# Ranking minibinder variants against a Xanthomonadales transmembrane protein

Target sequence, possibly a single domain of this transmembrane protein: MPAWLRALAWGAGALWTAPNTAIGLLIGSFGMLRGARVHFSRSEHALVFSRWPWGPGGAITFGNSIVHTGDSLDRRCPTYAHRAGRCVEPAVRLGDHERAHVLQYMALGPLFLPLYLLGGGISGRNRFERAADRYALTGRGWWPAQLPD

Starting binder, 74 residues: DDDLDFASPEERRDFRRFVRRMRNDPAARRREMMRAAGGNPFLAFIYMKMMMQVLDFDDPEDLLRYYRWLKRFQ

In silico complex, binder last:
């Protein structure tokens, strides 16, 4: 694929998911009033708000934005499958898991959240979450239709 | 873990009960997140998503922060 077409695809995806990105920027920016920090991450293709002061912990992606309570996306975490005791998979980098969600948002735009809920609800068995873990483990397969049944 | 900065032995015991409850009772998880969200289902979605990661990360400092945060709504 030519480099200019790849850049157009990334731009189109970012525009397509811009309403979701706006939500993340709003939420993250409110955190900056209470000590959250922001930087652009080329590897996650997103603005990252760290040290978000509300909520319990963890991370959430909205379009091309990531909001998390920690200092770094380099944290390792167990996969949902490992947590459920179904396998002995290695821990994954949080940033790699969230990058998969950025790609899913760029593909589905405003439709992501409705389709996420249809993909298994808010659970570790959700197809979008399983795809994000596979992507974090292997570098491939962020799209949930590529999961084996 | 046992190295966490608990205010009291009672807080440590309550924290351990909290972690077991959140891991083992999906209905309790949903109730706590909706309560923290003030009945807003979108904010509850955000909190549920984050909570699942916190329980999976098994980082005791994140879990203690989460426990103390939820106590503010009880």
């Amino acid at each position: 694929m030519p480099a200019w077409l790849r850049a157009l695809a990334w731009g189109a995806g970012a525009l397509w998911t811009a309403p979701n990105t706006a939500i993340g920027l709003l939420i993250g920016s409110f955190g900056m009033l209470r000590g959250a920090r922001v930087h652009f991450s080329r590897s996650e293709h997103a603005l990252v708000f760290s040290r978000w002061p509300w909520g319990p912990g963890g991370a959430i992606t909205f379009g091309n934005s990531i909001v998390h309570t920690g200092d770094s996306l380099d944290r390792r975490c167990p996969t949902y499958a490992h947590r459920a005791g179904r396998c002995v998979e290695p821990a994954v980098r949080l940033g790699d898991h969230e990058r998969a969600h950025v790609l899913q948002y760029m593909a589905l735009g405003p439709l992501f959240l409705p389709l996420y809920l249809l993909g298994g609800g808010i659970s570790g068995r959700n197809r979008f979450e399983r795809a994000a873990d596979r992507y974090a483990l292997t570098g491939r397969g962020w799209w949930p239709a590529q999961l084996p049944d | 873990d046992d190295d966490l900065d608990f205010a009291s032995p009672e807080e440590r015991r309550d924290f351990r009960r909290f972690v077991r409850r959140m891991r083992n009772d999906p209905a309790a998880r949903r109730r706590e997140m909706m309560r923290a969200a003030g009945g807003n289902p979108f904010l509850a979605f955000i909190y549920m998503k984050m909570m699942m990661q916190v329980l999976d990360f098994d980082d005791p400092e994140d879990l203690l922060r989460y426990y103390r945060w939820l106590k503010r709504f009880q």

The site on the target combined a hydrophobic patch (I23, I27, I60, F62, L113, I122), a glycine-rich loop from W52 to G58, and a more polar region including R75, R83, E98, E129 and D133. The binder met it mainly through helix 3, with further contacts from the following loop and helix 4. All structures and binding outcomes here were predicted by computer, and none was measured in an experiment.

## Round 1: positions 49, 56 and 66

Combining K to R at position 49, D to N at position 56 and Y to R at position 66 gave a variant that scored far below the start. Originally, K49 formed a salt bridge with target E129 and lay along I60 and Y116, while binder D56 touched target Y80 and binder Y66 rested on target P56. The variant could not be placed reliably, and no single mutation could be blamed.

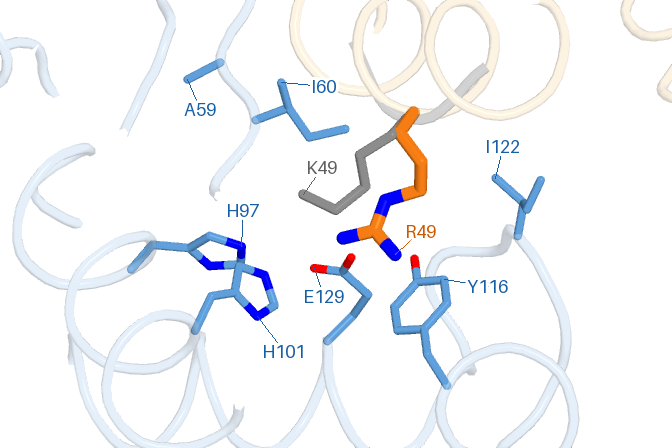
K to R at position 49, overlaid on the earlier pose, with the old side chain gray, the new one orange and target residues including I60, Y116 and E129 blue. Each close-up shows one of several predicted models, with close polar atoms joined by dashes; the discussion ignores those that don't recur across predictions.

## Round 2: position 50

M to V at position 50 was predicted to destabilize the complex severely. The methionine had nestled among target W52, P56, G57 and I60, and no dependable binding mode emerged with valine. This shorter, branched residue probably lacked the reach, and it also suits helices less well.

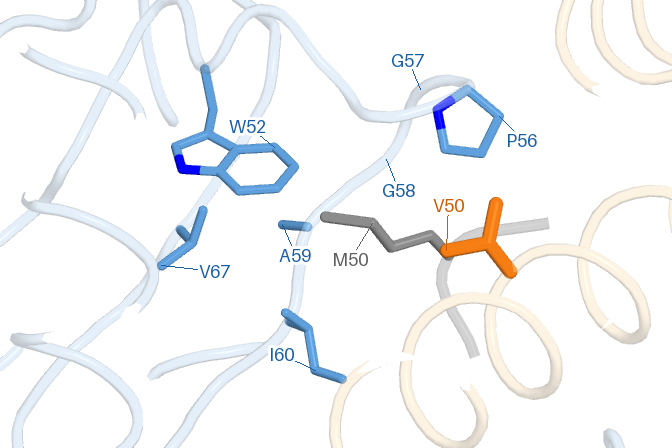
M to V at position 50, with target residues including W52, P56, G57 and I60.

## Round 3: position 53

With Q to F at position 53, the design scored about level with the start, which remained the running best. Glutamine had hydrogen-bonded to target E98 and the backbone of A59. Phenylalanine leaned on target L94 and H97 instead, so new nonpolar contact may have offset the lost hydrogen bonds.

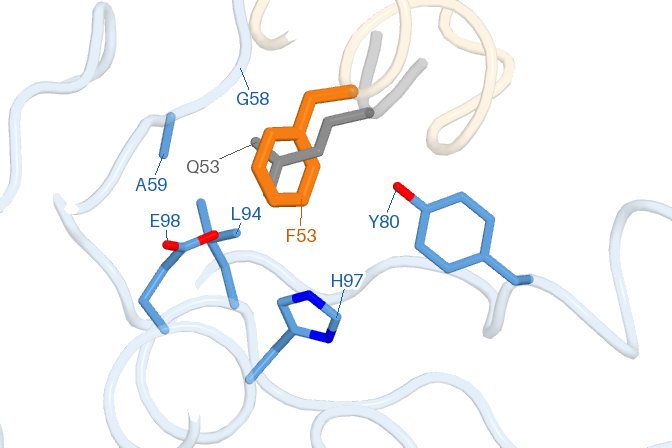
Q to F at position 53, with target residues including A59, L94, H97 and E98.

## Round 4: position 50

M to S at position 50 came out far behind in the prediction. As with valine, there was no trustworthy pose. A small polar side chain would leave the space between target W52 and I60 largely empty, again suggesting a need for hydrophobic reach.

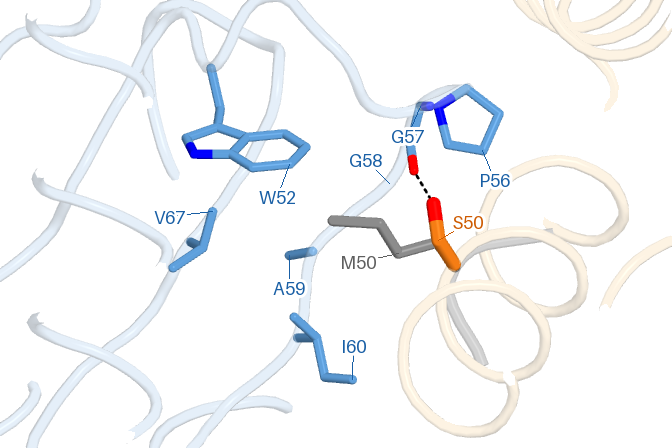
M to S at position 50, with target residues including W52, P56 and I60.

## Round 5: position 55

L to D at position 55 left the prediction essentially unchanged and was not kept. Both side chains only grazed target R83, and aspartate formed no salt bridge with it. Tolerance of such a different chemistry suggested that this side chain mattered little to the interface.

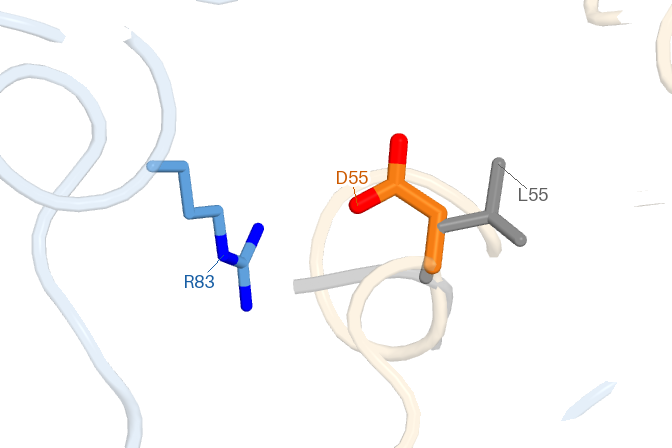
L to D at position 55, with target R83.

## Round 6: position 69

The variant with W to S at position 69 was expected to be a much weaker binder. From helix 4, the tryptophan had covered target G55 and P56, and without it the binder found no convincing placement. A broad ring suits the exposed faces of glycine and proline, which serine presumably could not cover.

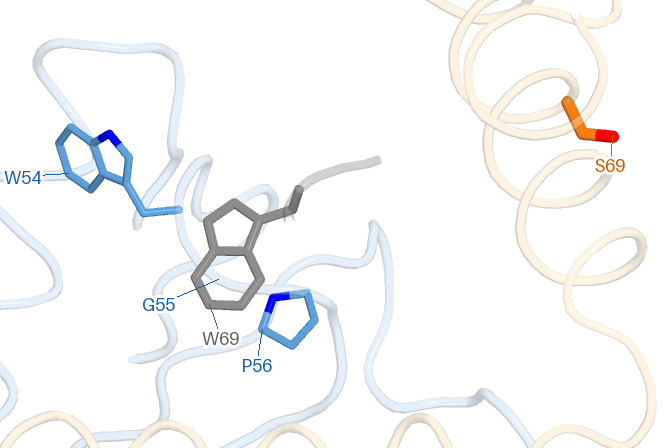
W to S at position 69, overlaid on the earlier pose, with target W54, G55 and P56.

## Round 7: position 58

D to F at position 58 scored far below the running best. The aspartate, in the loop after helix 3, had formed a salt bridge with target R83. The variant's pose was too uncertain to show whether the lost charge or the added bulk was responsible.

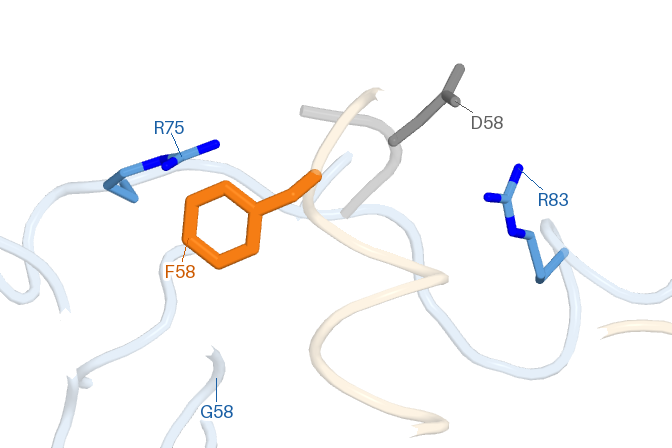
D to F at position 58, overlaid on the earlier pose, with target G58, R75 and R83.

## Round 8: positions 23, 54 and 59

R to F at position 23, V to Y at position 54 and D to W at position 59 together came out about even in the prediction, and none was kept. F23 removed a positive charge near target R83, Y54 only brushed the target loop where valine had rested on G57, and W59 touched target R75 without the former salt bridge. Gains and losses may have cancelled.

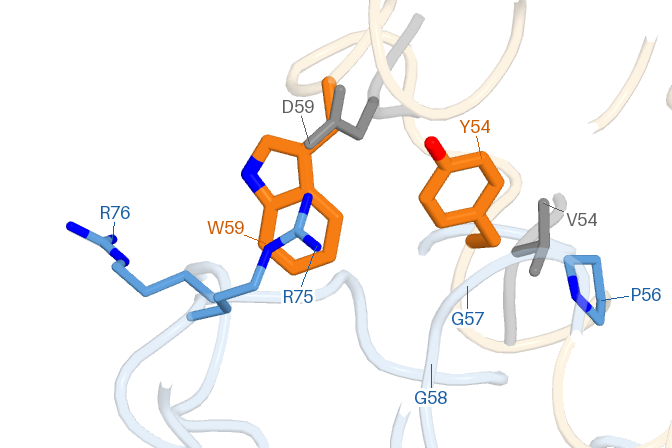
V to Y at position 54 and D to W at position 59, with target P56, G57, G58, R75 and R76.

## Round 9: position 58

D to G at position 58 was predicted to stabilize the complex, and this variant became the running best. Glycine gave up the salt bridge to target R83 and made no lasting contact of its own, so the contacts did not explain the gain. It may have let the binder's loop turn more comfortably. Since the bridge was dispensable, phenylalanine's trouble in round 7 more likely came from bulk or backbone preference.

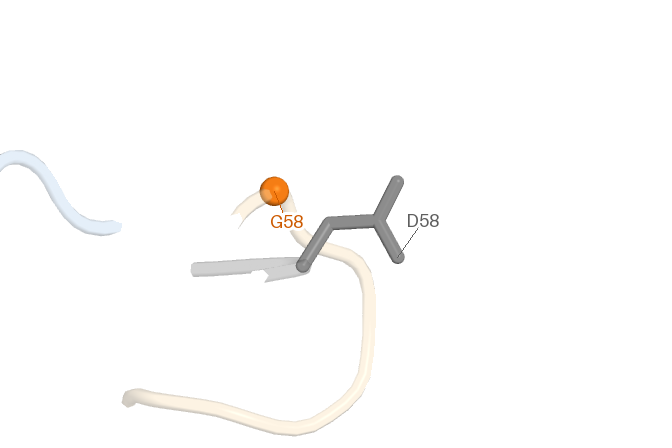
D to G at position 58, with the old binder overlaid on the new pose and no target residue near enough to draw.

## Round 10: position 50

M to F at position 50 scored below the new running best. The ring kept contact with target W52, G58, A59 and I60 and reached T69, but lost P56 and G57. Binder F42 also came away from target I23 and F62. Taken with valine and serine, this suggested that the pocket favored a flexible chain as well as hydrophobic size.

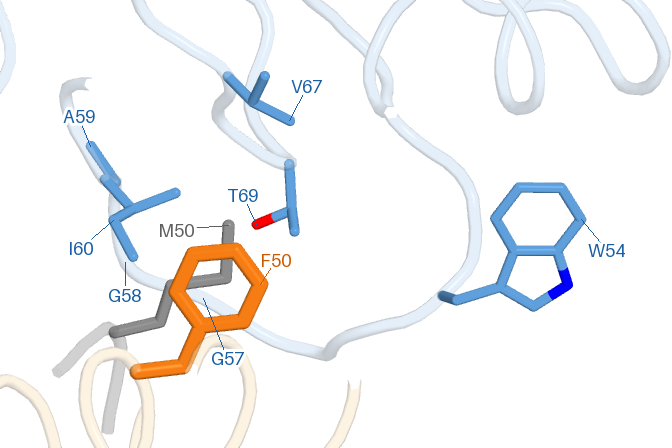
M to F at position 50, with target residues including G58, A59, I60 and T69.

## Round 11: position 47

Y to H at position 47 came out ahead in the prediction and was carried forward alongside G58. Tyrosine had spread over target W52, W54, G55 and P56, whereas histidine hydrogen-bonded to the backbone of W54. Binder I46 also gained contact with target W52. A smaller polar ring may have suited the loop's accessible backbone.

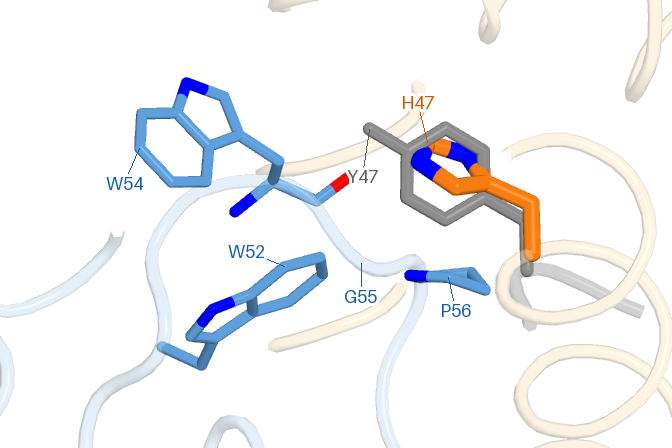
Y to H at position 47, with target W52, W54, G55 and P56.

## Round 12: position 54

V to H at position 54 was expected to make a far weaker binder. Valine had sat against target P56 and G57, while histidine touched G57 and G58 and hydrogen-bonded to R75. The binder shifted, separating its M52 from target S123 and breaking a salt bridge between its D3 and target R83. The larger side chain may have gained its hydrogen bond at the expense of the overall fit.

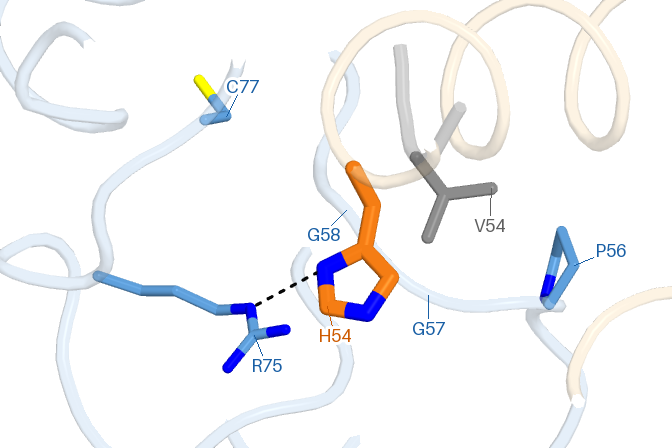
V to H at position 54, with target P56, G57, G58, R75 and C77.

## Round 13: positions 47, 57 and 66

H to Y at position 47, F to H at position 57 and Y to A at position 66 jointly scored above the running best. All were kept, which undid round 11.

Y47 traded the backbone hydrogen bond for contact with target W54 and G55. Where F57 had lain against target V92 and H97, H57 met P78 and hydrogen-bonded to D133. A66 retained only target P56, while binder W69 gained contact with G55 and P56, including a hydrogen bond to the G55 backbone. The new polar pairing or extra room for the tryptophan could have helped, but neither was tested alone.

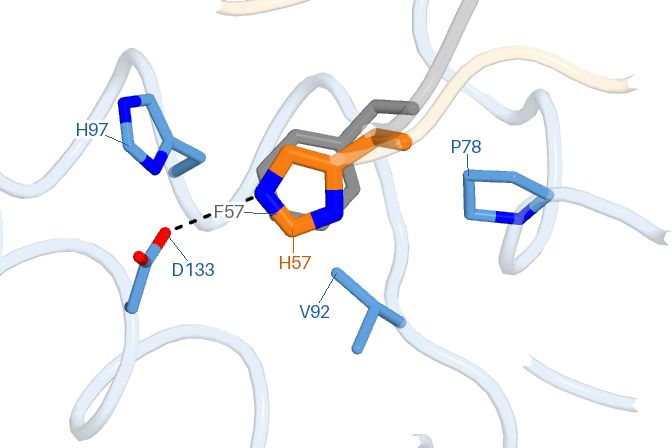
F to H at position 57, with target P78, V92, H97 and D133.

## Round 14: position 48

M to E at position 48 made no appreciable difference to the prediction and was dropped. Both residues touched target I122, suggesting that the carbon portion of glutamate could stand in for methionine there.

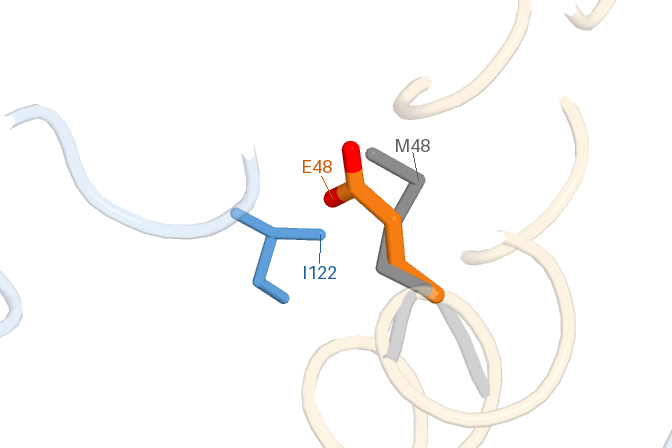
M to E at position 48, with target I122.

## Round 15: position 56

D to L at position 56 was predicted to destabilize the complex greatly. Aspartate had made only glancing contact with target P78, yet the leucine variant had no reliable pose. That contact did not account for so large a loss.

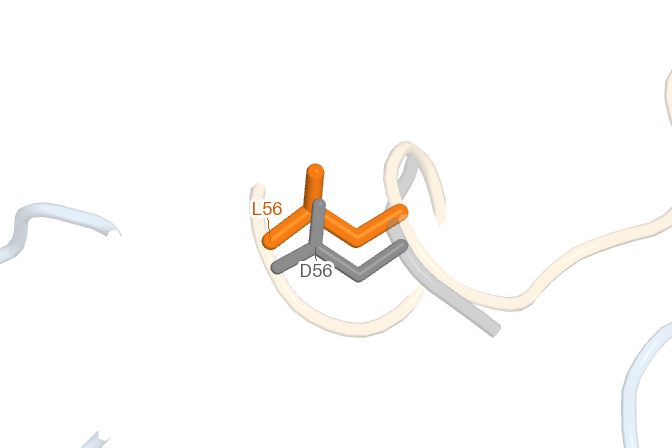
D to L at position 56, overlaid on the earlier pose, with no target residue near enough to draw.

## Round 16: position 23

R to K at position 23 fell far behind in the prediction. Neither side chain, on helix 1, contacted the target consistently, and the charge was conserved. The binder nevertheless adopted a different pose, for reasons the contacts did not reveal.

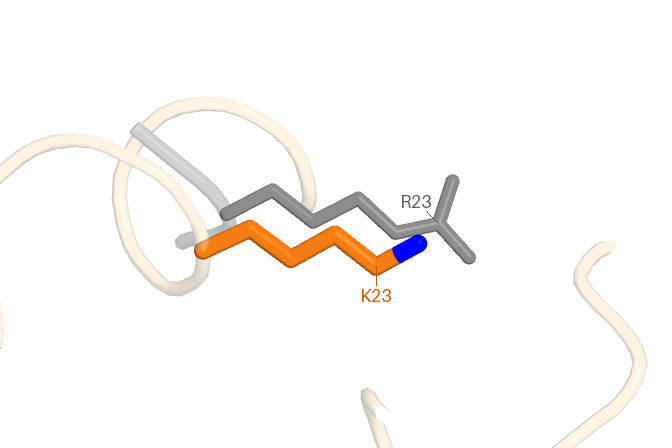
R to K at position 23, with the old binder overlaid on the new pose and no target residue near enough to draw.

## Round 17: positions 49, 53 and 57

A much weaker binder was expected from K to R at position 49, Q to P at position 53 and H to F at position 57. Beforehand, K49 paired with target E129, Q53 hydrogen-bonded to target A59 and E98, and H57 to target D133. No credible pose remained. Proline within helix 3 was a natural suspect, although R49 had also appeared in round 1, and the effects could not be separated.

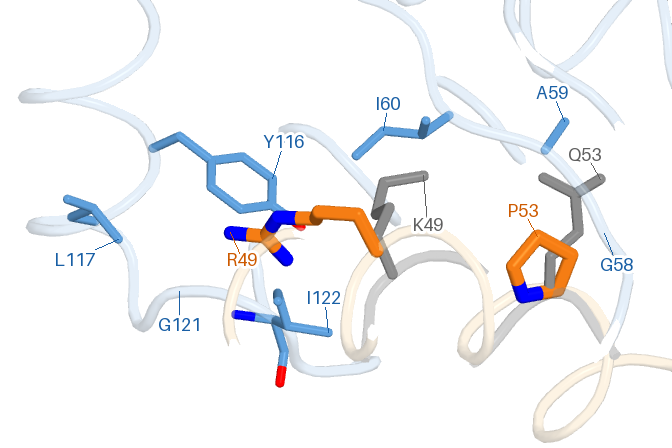
K to R at position 49 and Q to P at position 53, overlaid on the earlier pose, with target residues including A59, I60 and Y116.

## Round 18: position 59

D to Y at position 59 scored above the running best and was kept. This loop residue exchanged a salt bridge with target R75 for contact with P78, plausibly because aromatic rings sit well against proline. Elsewhere, binder F45 left target I60 for F62 and L113, and binder Y47 reached target W52.

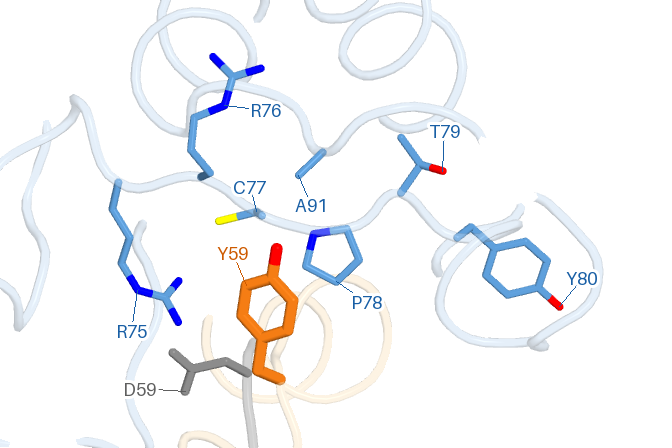
D to Y at position 59, with target residues including R75, P78 and Y80.

## The best design and what the target wants

The round 18 variant was the overall best: DDDLDFASPEERRDFRRFVRRMRNDPAARRREMMRAAGGNPFLAFIYMKMMMQVLDHGYPEDLLRAYRWLKRFQ

It scored far above the start, with a confidently predicted interface. It carried F to H at position 57, D to G at position 58, D to Y at position 59 and Y to A at position 66.

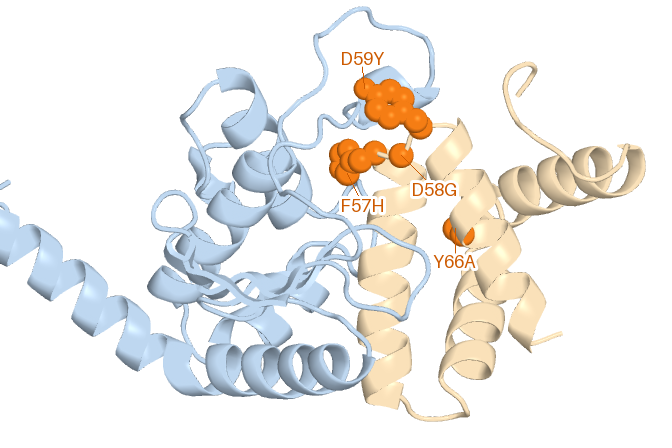
The final complex, with the target pale blue, the binder pale orange and side chains that differ from the start as orange spheres.

The predictions favored a hydrophobic face on helix 3, with long, flexible M50 between target W52 and I60. Binder F42, F45 and I46 covered the neighboring hydrophobic patch but were never varied. On helix 4, the large ring of W69 was preferred over target G55 and P56.

On the polar side, the best model paired binder K49 with target E129, Q53 with target A59 and E98, and H57 with target D133, although phenylalanine served about equally at 53. In the binder's loop, glycine was favored at 58 and tyrosine at 59, against target P78. Positions 48 and 55 tolerated acidic residues.

The changes to avoid, by these predictions, were short or rigid side chains at binder position 50, serine at 69, phenylalanine at 58, histidine at 54, leucine at 56 and lysine at 23.